Engineer: The target is profilin from the TACK group.

Target sequence: MAQQTKKQLVHDLDFDLIFECSDSIRFVGICTTHGQLLDAKYRNGISPLLSDSGLQFSVMKSSIRHATRLDPEGNLGKPEYSITSYENVKRATIPIDSHLLLLVSFEKKADEGVIMKKILEIIKFSS

Starting minibinder: SSSAEQAEMIEEALETTEKQEENLKKLIRQAGGEEGEEAIEEVEEAAEAGELEDIDMDPDREDASELEGMAYLLRVLVQRQRRLEALR

Computed backbone of the complex, before any changes:
Amino acid sequence: MAQQTKKQLVHDLDFDLIFECSDSIRFVGICTTHGQLLDAKYRNGISPLLSDSGLQFSVMKSSIRHATRLDPEGNLGKPEYSITSYENVKRATIPIDSHLLLLVSFEKKADEGVIMKKILEIIKFSS
Amino acid sequence: SSSAEQAEMIEEALETTEKQEENLKKLIRQAGGEEGEEAIEEVEEAAEAGELEDIDMDPDREDASELEGMAYLLRVLVQRQRRLEALR
């Protein structure tokens, strides 16, 4: 119902372009700023670390963390991305527009600075 | 930023928080069934009684179960809503 409607309207971002940024990227997803997962893909051959409900919960956490970074006083400007390094994985949240967040996970040893630069270029030039 | 801009940002944050609460409750019900509904009721009753502590989100928190983690996050959202309402 609402999920089907949003899936039809969500985005034209090609997940394969994101995966091409680095062989270390494990997962790409898009959610609303309210924590609703709209689209997701794991790299071929990756075993998910999370169950389906665990993924939905993780997406919800990402949306809440993003919301808490918005500064109502306006001094820092809008967040452009955030990265959390866990023991076993790194995860990034990147706002695409005012309604959507891009979620990316990658291997712990990956260079997140290189990955973020490439992803931000793709978002800027997305067709 | 101006007082009007701050007020608009607070209202947008309240709307986002309310929608996040709605979506999280749906997830809690889907994952927990009756146990999920009980967890939601406990948070709502504590909020009505004024017994929620000030809670900041702990990104590194580990929970005994997904349902416990979701209930914790619901408490964070309810408290965030109250903080935002106090700023109006």

Analyst: All structures and effects on binding here are computed, judged from a predicted interface rather than measured.

Engineer: The first step pairs L to A at position 27 with M to Q at position 57. Binder L27 rests on target Q56 and F57, and binder M57 on target I64 and R65. Would the predicted complex be more or less stable?

Analyst: Much less stable, so the starting design remains the current lead. A27 touches target M60 instead, and Q57 finds no steady partner. Giving up two large hydrophobic side chains probably hurts, though their effects can't be separated.

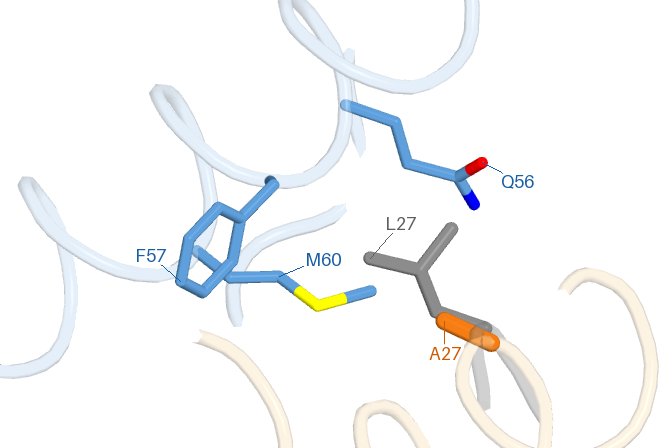
L to A at position 27 near target Q56, F57 and M60, with the old side chain gray, the new one orange and target residues blue. These views use one predicted model apiece and draw its polar contacts as dashes; the description keeps to bonds found in a majority of the models.

Engineer: Binder L24, in the first helix, sits against target M60. Is L to F at position 24 a predicted upgrade?

Analyst: No, a large downgrade. The ring reaches target F57, M60 and I64, but the pose shifts and binder E66 loses hydrogen bonds to target S53 and G54. The extra bulk seems to displace the binder.

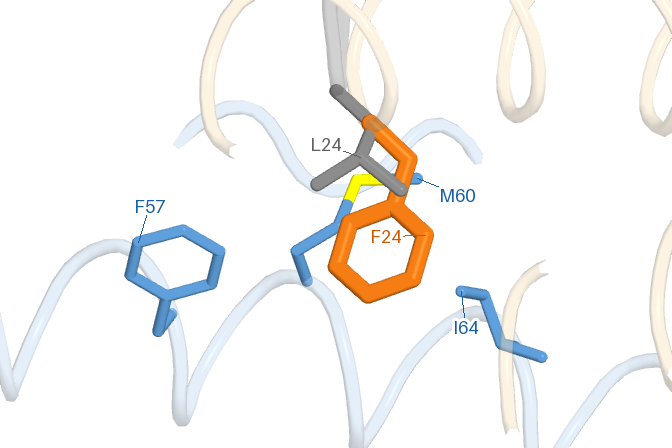
L to F at position 24, with target F57, M60 and I64.

Engineer: Binder E66, in the third helix, hydrogen-bonds to target S51, S53 and the G54 backbone. Is E to Y at position 66 likely to make the binder stickier?

Analyst: No, it's predicted to be less sticky. Y66 lies against target S53, G54 and F57 without those bonds. In this pose, a bulky ring may be a poor trade for them.

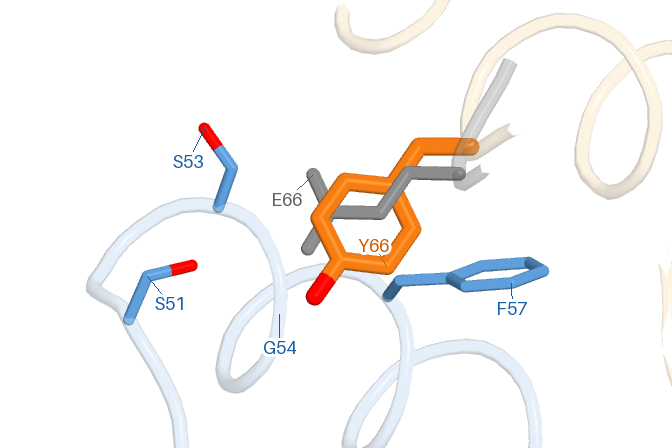
E to Y at position 66, with target S51, S53, G54 and F57.

Engineer: Take Q to V at position 20 with M to L at position 70. Binder Q20 hydrogen-bonds to the backbone of target T33 and S63 and touches H34, M60 and I64. Binder M70 meets target F57. What happens to predicted stability?

Analyst: It falls sharply. V20 keeps only target H34 and I64, while L70 still meets F57. Valine may be too short here, but the replacement at 70 could also be responsible.

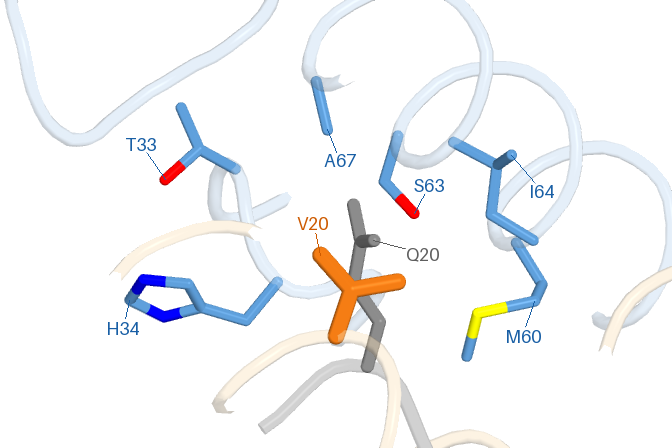
Q to V at position 20, with target T33, H34, M60, S63 and I64.

Engineer: Back to binder L27, against target Q56 and F57. Does L to F at position 27 come out as an upgrade?

Analyst: No, a predicted downgrade. F27 keeps both partners and adds target S53, but binder E66 loses its bond to the target's G54 backbone. The ring may crowd that edge of the interface.

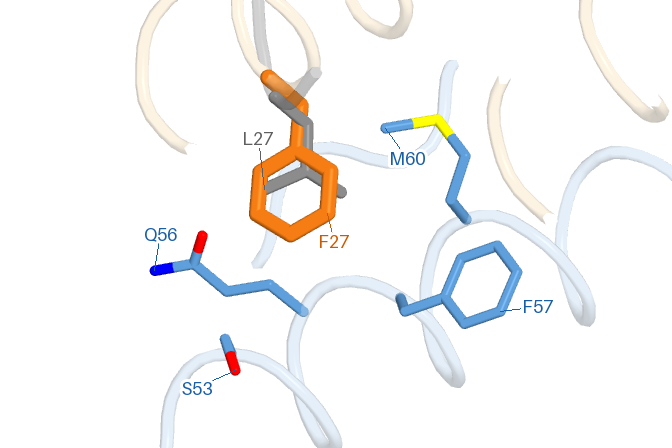
L to F at position 27, with target S53, Q56, F57 and M60.

Engineer: Consider E to D at position 66 with G to F at position 69. Binder E66 bonds to target S51, S53 and G54, while binder G69 just grazes target F57. Should that be stickier?

Analyst: No, far less sticky in the prediction. D66 loses those bonds and only brushes target F57, and F69 leans on target K61. The acid's shorter reach, the added bulk or both could explain it.

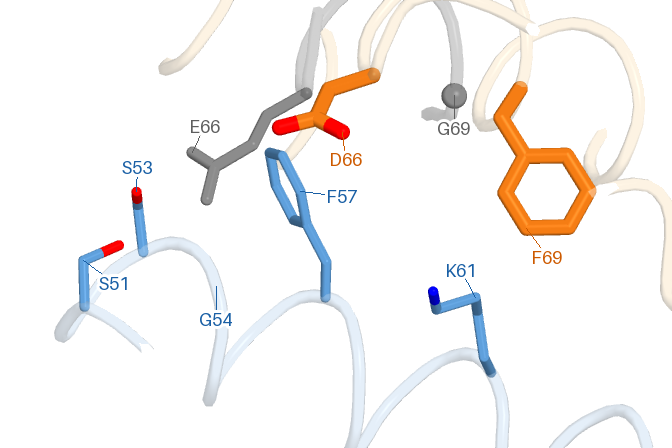
E to D at position 66 and G to F at position 69, with target S51, S53, G54, F57 and K61.

Engineer: What about Q to L at position 20, where the glutamine bonds to the backbone of target T33 and S63? More or less stable?

Analyst: Predicted to be more stable, and this becomes the current lead. L20 nestles against target H34, S63 and I64. Binder N23 gains contact with target Q36, and binder D60 with target R65, though binder E66 loses its bond to target S53. A hydrophobic side chain with enough reach seems worth more here than glutamine's hydrogen bonds.

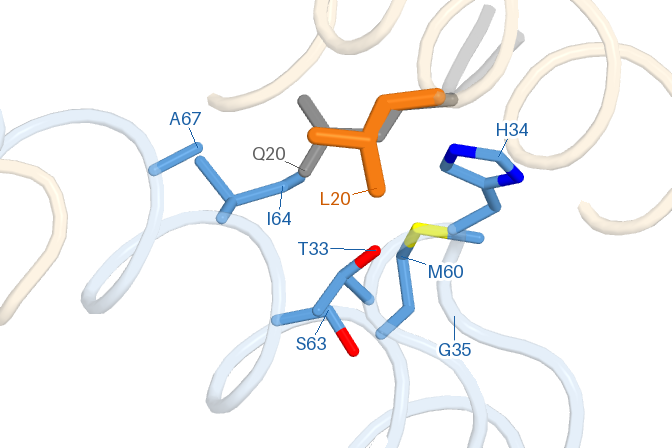
Q to L at position 20, with target T33, H34, M60, S63 and I64.

Engineer: Binder R80, in the third helix, bonds to the backbone of target A67 and L70 and touches T68. Is R to P at position 80 an upgrade?

Analyst: No, a large predicted downgrade. P80 retains only target T68, and binder D60 loses its salt bridge to target R69. Proline can't donate arginine's hydrogen bonds and probably disrupts the helix too.

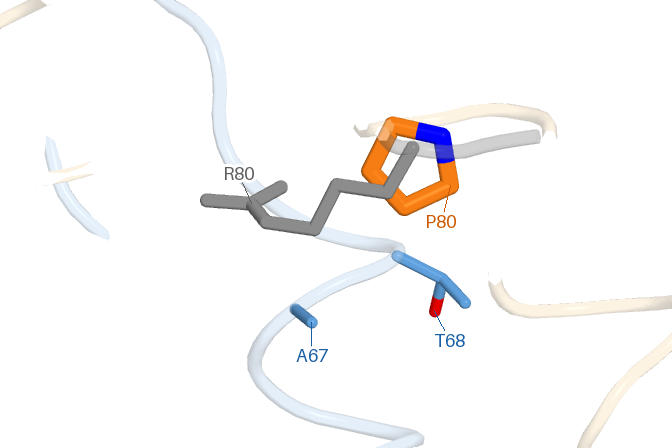
R to P at position 80, with target A67 and T68 and the old binder overlaid on the new pose.

Engineer: This step combines Q to H at position 6 with L to E at position 77. Binder Q6 skims target P72 and E73, and binder L77 presses on target I64. Likely stickier?

Analyst: No, it's expected to be much less sticky. H6 hardly reaches target P72, E77 still meets target I64, and binder R80 loses its bond to target A67. I suspect the charge against hydrophobic I64, though neither replacement appears alone.

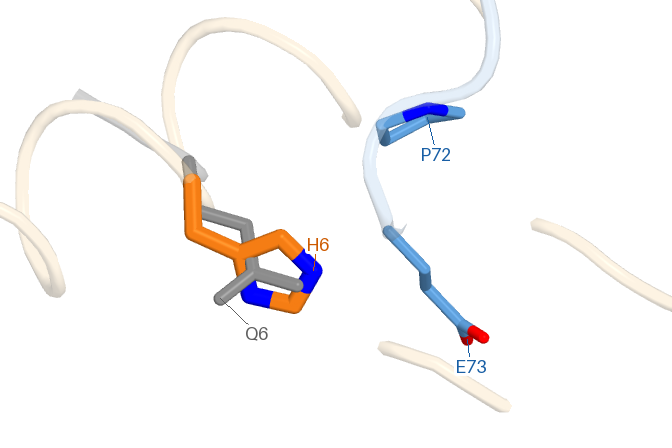
Q to H at position 6, with target P72 and E73.

Engineer: In the binder's loop, P59 touches target T68, and D60 forms salt bridges with target R65 and R69. How stable is the complex with P to T at position 59 and D to E at position 60?

Analyst: About equally stable as modelled, so the current lead stays. T59 has no lasting contact, E60 keeps the bridge to target R65, and binder M57 gains contact with target I64 and R65. The loop seems able to compensate.

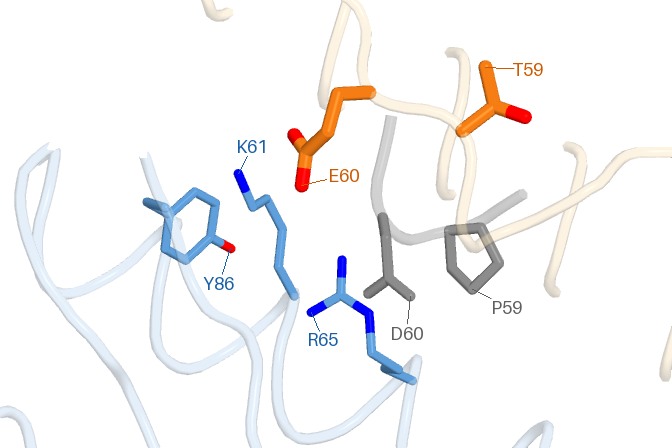
P to T at position 59 and D to E at position 60, with target K61, R65 and Y86 and the old binder overlaid on the new pose.

Engineer: Suppose we take Q to R at position 6 and G to E at position 69. Binder Q6 barely reaches target P72 and E73, and binder G69 barely reaches target F57. An upgrade?

Analyst: Yes, a predicted upgrade, and both replacements join L20 in the current lead. E69 lies on target F57 and forms a salt bridge with K61. R6 has no steady partner, while binder I10 and L87 pick up target P72 and E73, respectively. Glutamate's reach and charge offer a plausible explanation, but the gain belongs to the pair.

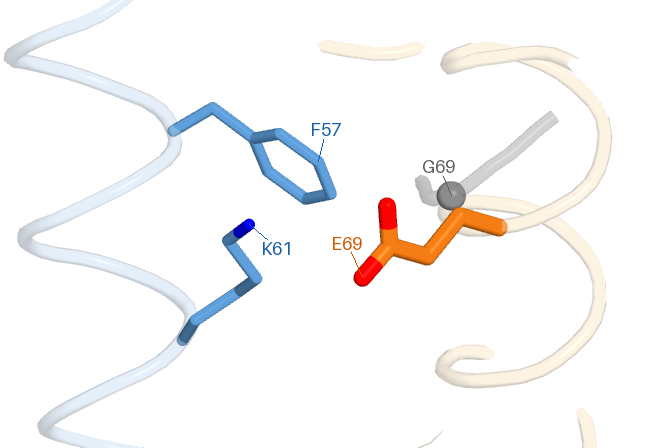
G to E at position 69, with target F57 and K61.

Engineer: Binder N23 hydrogen-bonds to the backbone of target H34 and touches Q36. Would N to S at position 23 make the binder stickier?

Analyst: No, the prediction is less sticky. S23 keeps the bond but loses target Q36, suggesting that asparagine's size matters as well as its polarity.

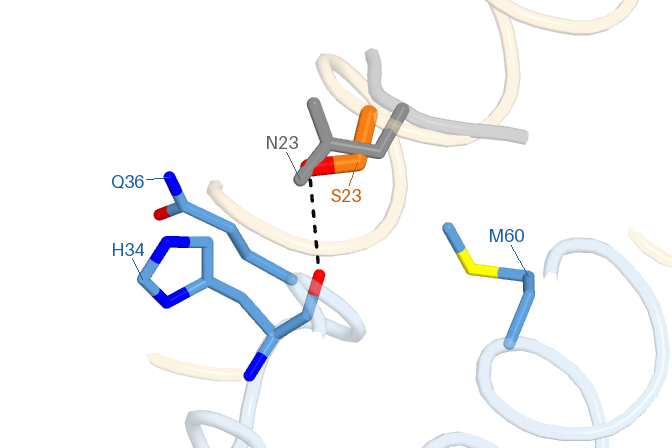
N to S at position 23, with target H34, Q36 and M60.

Engineer: In the current lead, binder E66 simply rests on target F57. Would E to M at position 66 raise or lower stability?

Analyst: Predicted stability is about the same, so E66 stays. M66 also rests on target F57. With the earlier hydrogen bonds already gone, another long, flexible side chain apparently serves equally well.

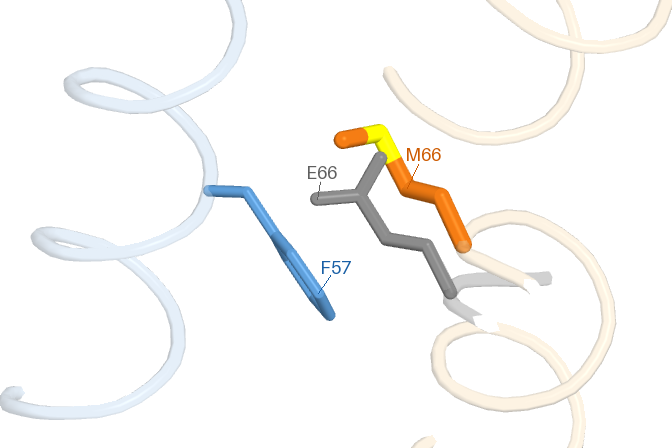
E to M at position 66, with target F57.

Engineer: Binder K19 touches target H34, while binder A31 has no regular partner. Is K to A at position 19 with A to V at position 31 an upgrade?

Analyst: No, more of a predicted sidegrade, and neither is kept. A19 still touches target H34, and V31 makes no steady contact. That contact with H34 may not need lysine's length.

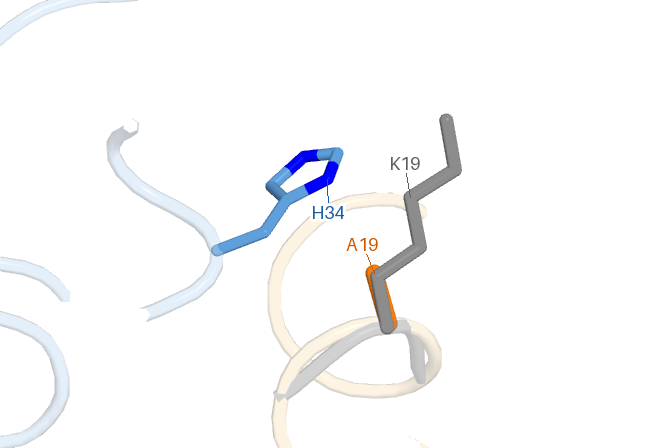
K to A at position 19, with target H34.

Engineer: Binder L20 sits against target H34, S63 and I64. Is L to K at position 20 likely to be stickier?

Analyst: No, it's predicted to be far less sticky. No reliable pose emerges, so I can't assign new contacts. Burying a charge at a site that favors leucine is a plausible cause.

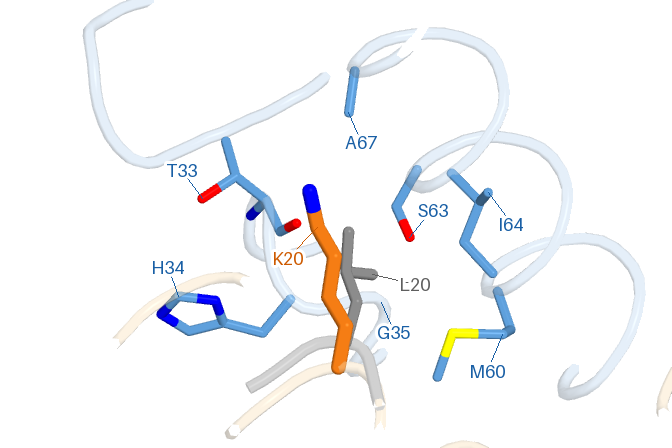
L to K at position 20, in an uncertain pose, with target T33, H34, M60, S63 and I64.

Engineer: And K to A at position 19 alone, where the lysine meets target H34? More or less stable?

Analyst: About equally stable in the prediction, so K19 stays. Alanine again keeps the contact, which suggests the lysine's charged tip adds little.

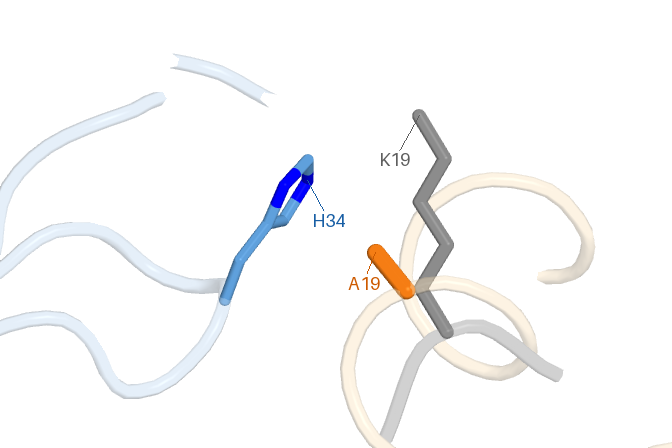
K to A at position 19, with target H34.

Engineer: Binder Q30, in the first helix, only brushes target Q56. Is Q to K at position 30 an upgrade?

Analyst: No, a computed sidegrade that isn't carried forward. K30 brushes the same residue, and probably lies too far out for its charge to matter.

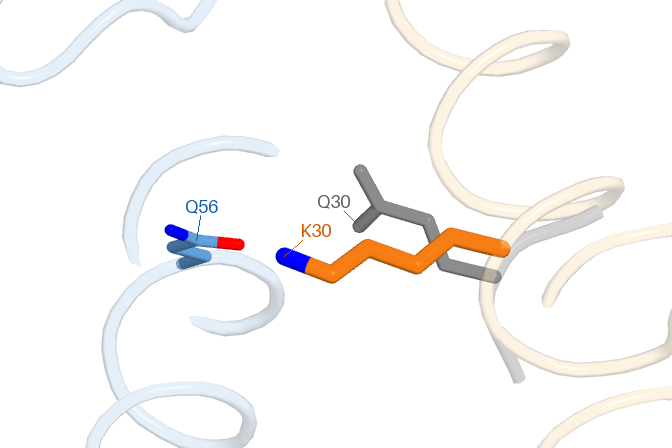
Q to K at position 30, with target Q56.

Engineer: Binder E69 touches target F57 and pairs with K61, and binder L84 rests on target P72. Would E to D at position 69 with L to I at position 84 be stickier?

Analyst: No, less sticky is the prediction. D69 keeps the salt bridge but loses target F57, and I84 slips off target P72. Binder R6 gains a bridge to target E73, yet the design still fares worse. Lost packing at either site could be why.

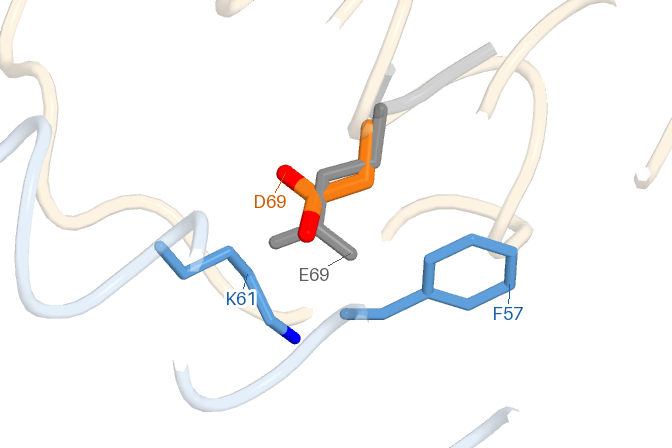
E to D at position 69, with target F57 and K61.

Engineer: Take Q to K at position 30 with E to A at position 34. Binder Q30 grazes target Q56, and binder E34, in the second helix, has no steady partner. More or less stable?

Analyst: The modelled complex is about equally stable, so neither is kept. K30 still grazes target Q56, and A34 stays clear of the target. Both positions appear peripheral.

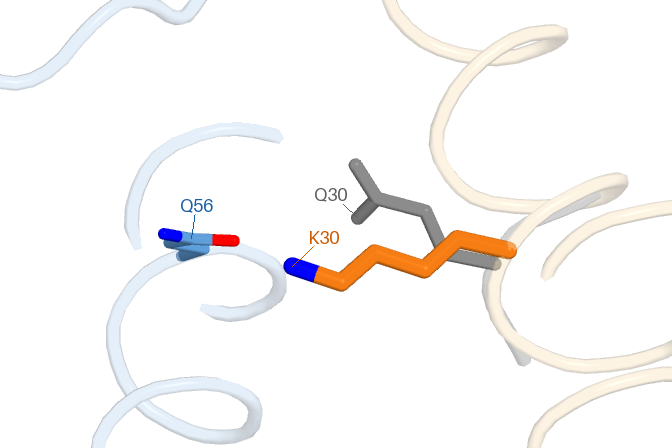
Q to K at position 30, with target Q56.

Engineer: Which design is best overall?

Analyst: The one with Q to R at position 6, Q to L at position 20 and G to E at position 69. It is predicted to bind better than the start, with a confidently modelled interface.

Its sequence is: SSSAERAEMIEEALETTEKLEENLKKLIRQAGGEEGEEAIEEVEEAAEAGELEDIDMDPDREDASELEEMAYLLRVLVQRQRRLEALR

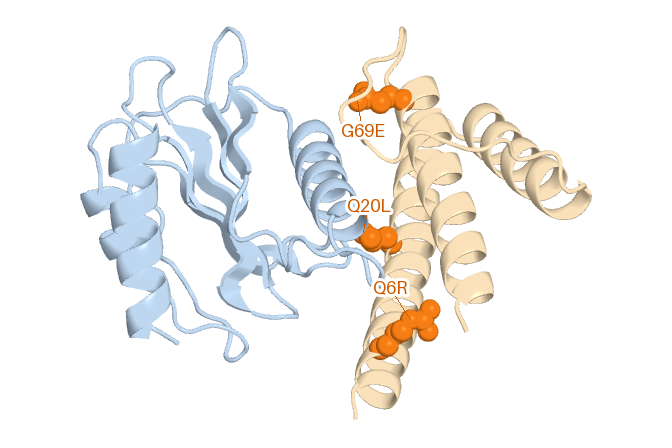
The whole final complex, with the target pale blue, the binder pale orange and side chains that differ from the start as orange spheres.

Engineer: So what does this target want from a binder?

Analyst: The predictions favor hydrophobic side chains of the right size along the target helix carrying F57, M60 and I64. That means leucine at binder position 20, and at 24 and 27 rather than phenylalanine. Binder M70, L73 and L77 complete that surface, though their individual contributions aren't isolated.

Around it, they favor binder N23 against target H34 and Q36, and binder R80 bonding to the backbone of target A67 and L70. Glutamate at binder position 69 reaches both target F57 and K61, and binder L84 covers target P72, though the evidence for both comes from paired replacements. An acid at binder position 60 pairs with target R65. Binder positions 19, 30, 31 and 34 look tolerant, and 66 accepts methionine in the final design.

The predictions argue against aromatic rings at binder positions 24, 27 and 66, shortening 23, proline at 80, and lysine at 20. A charge at 77 is probably best avoided too.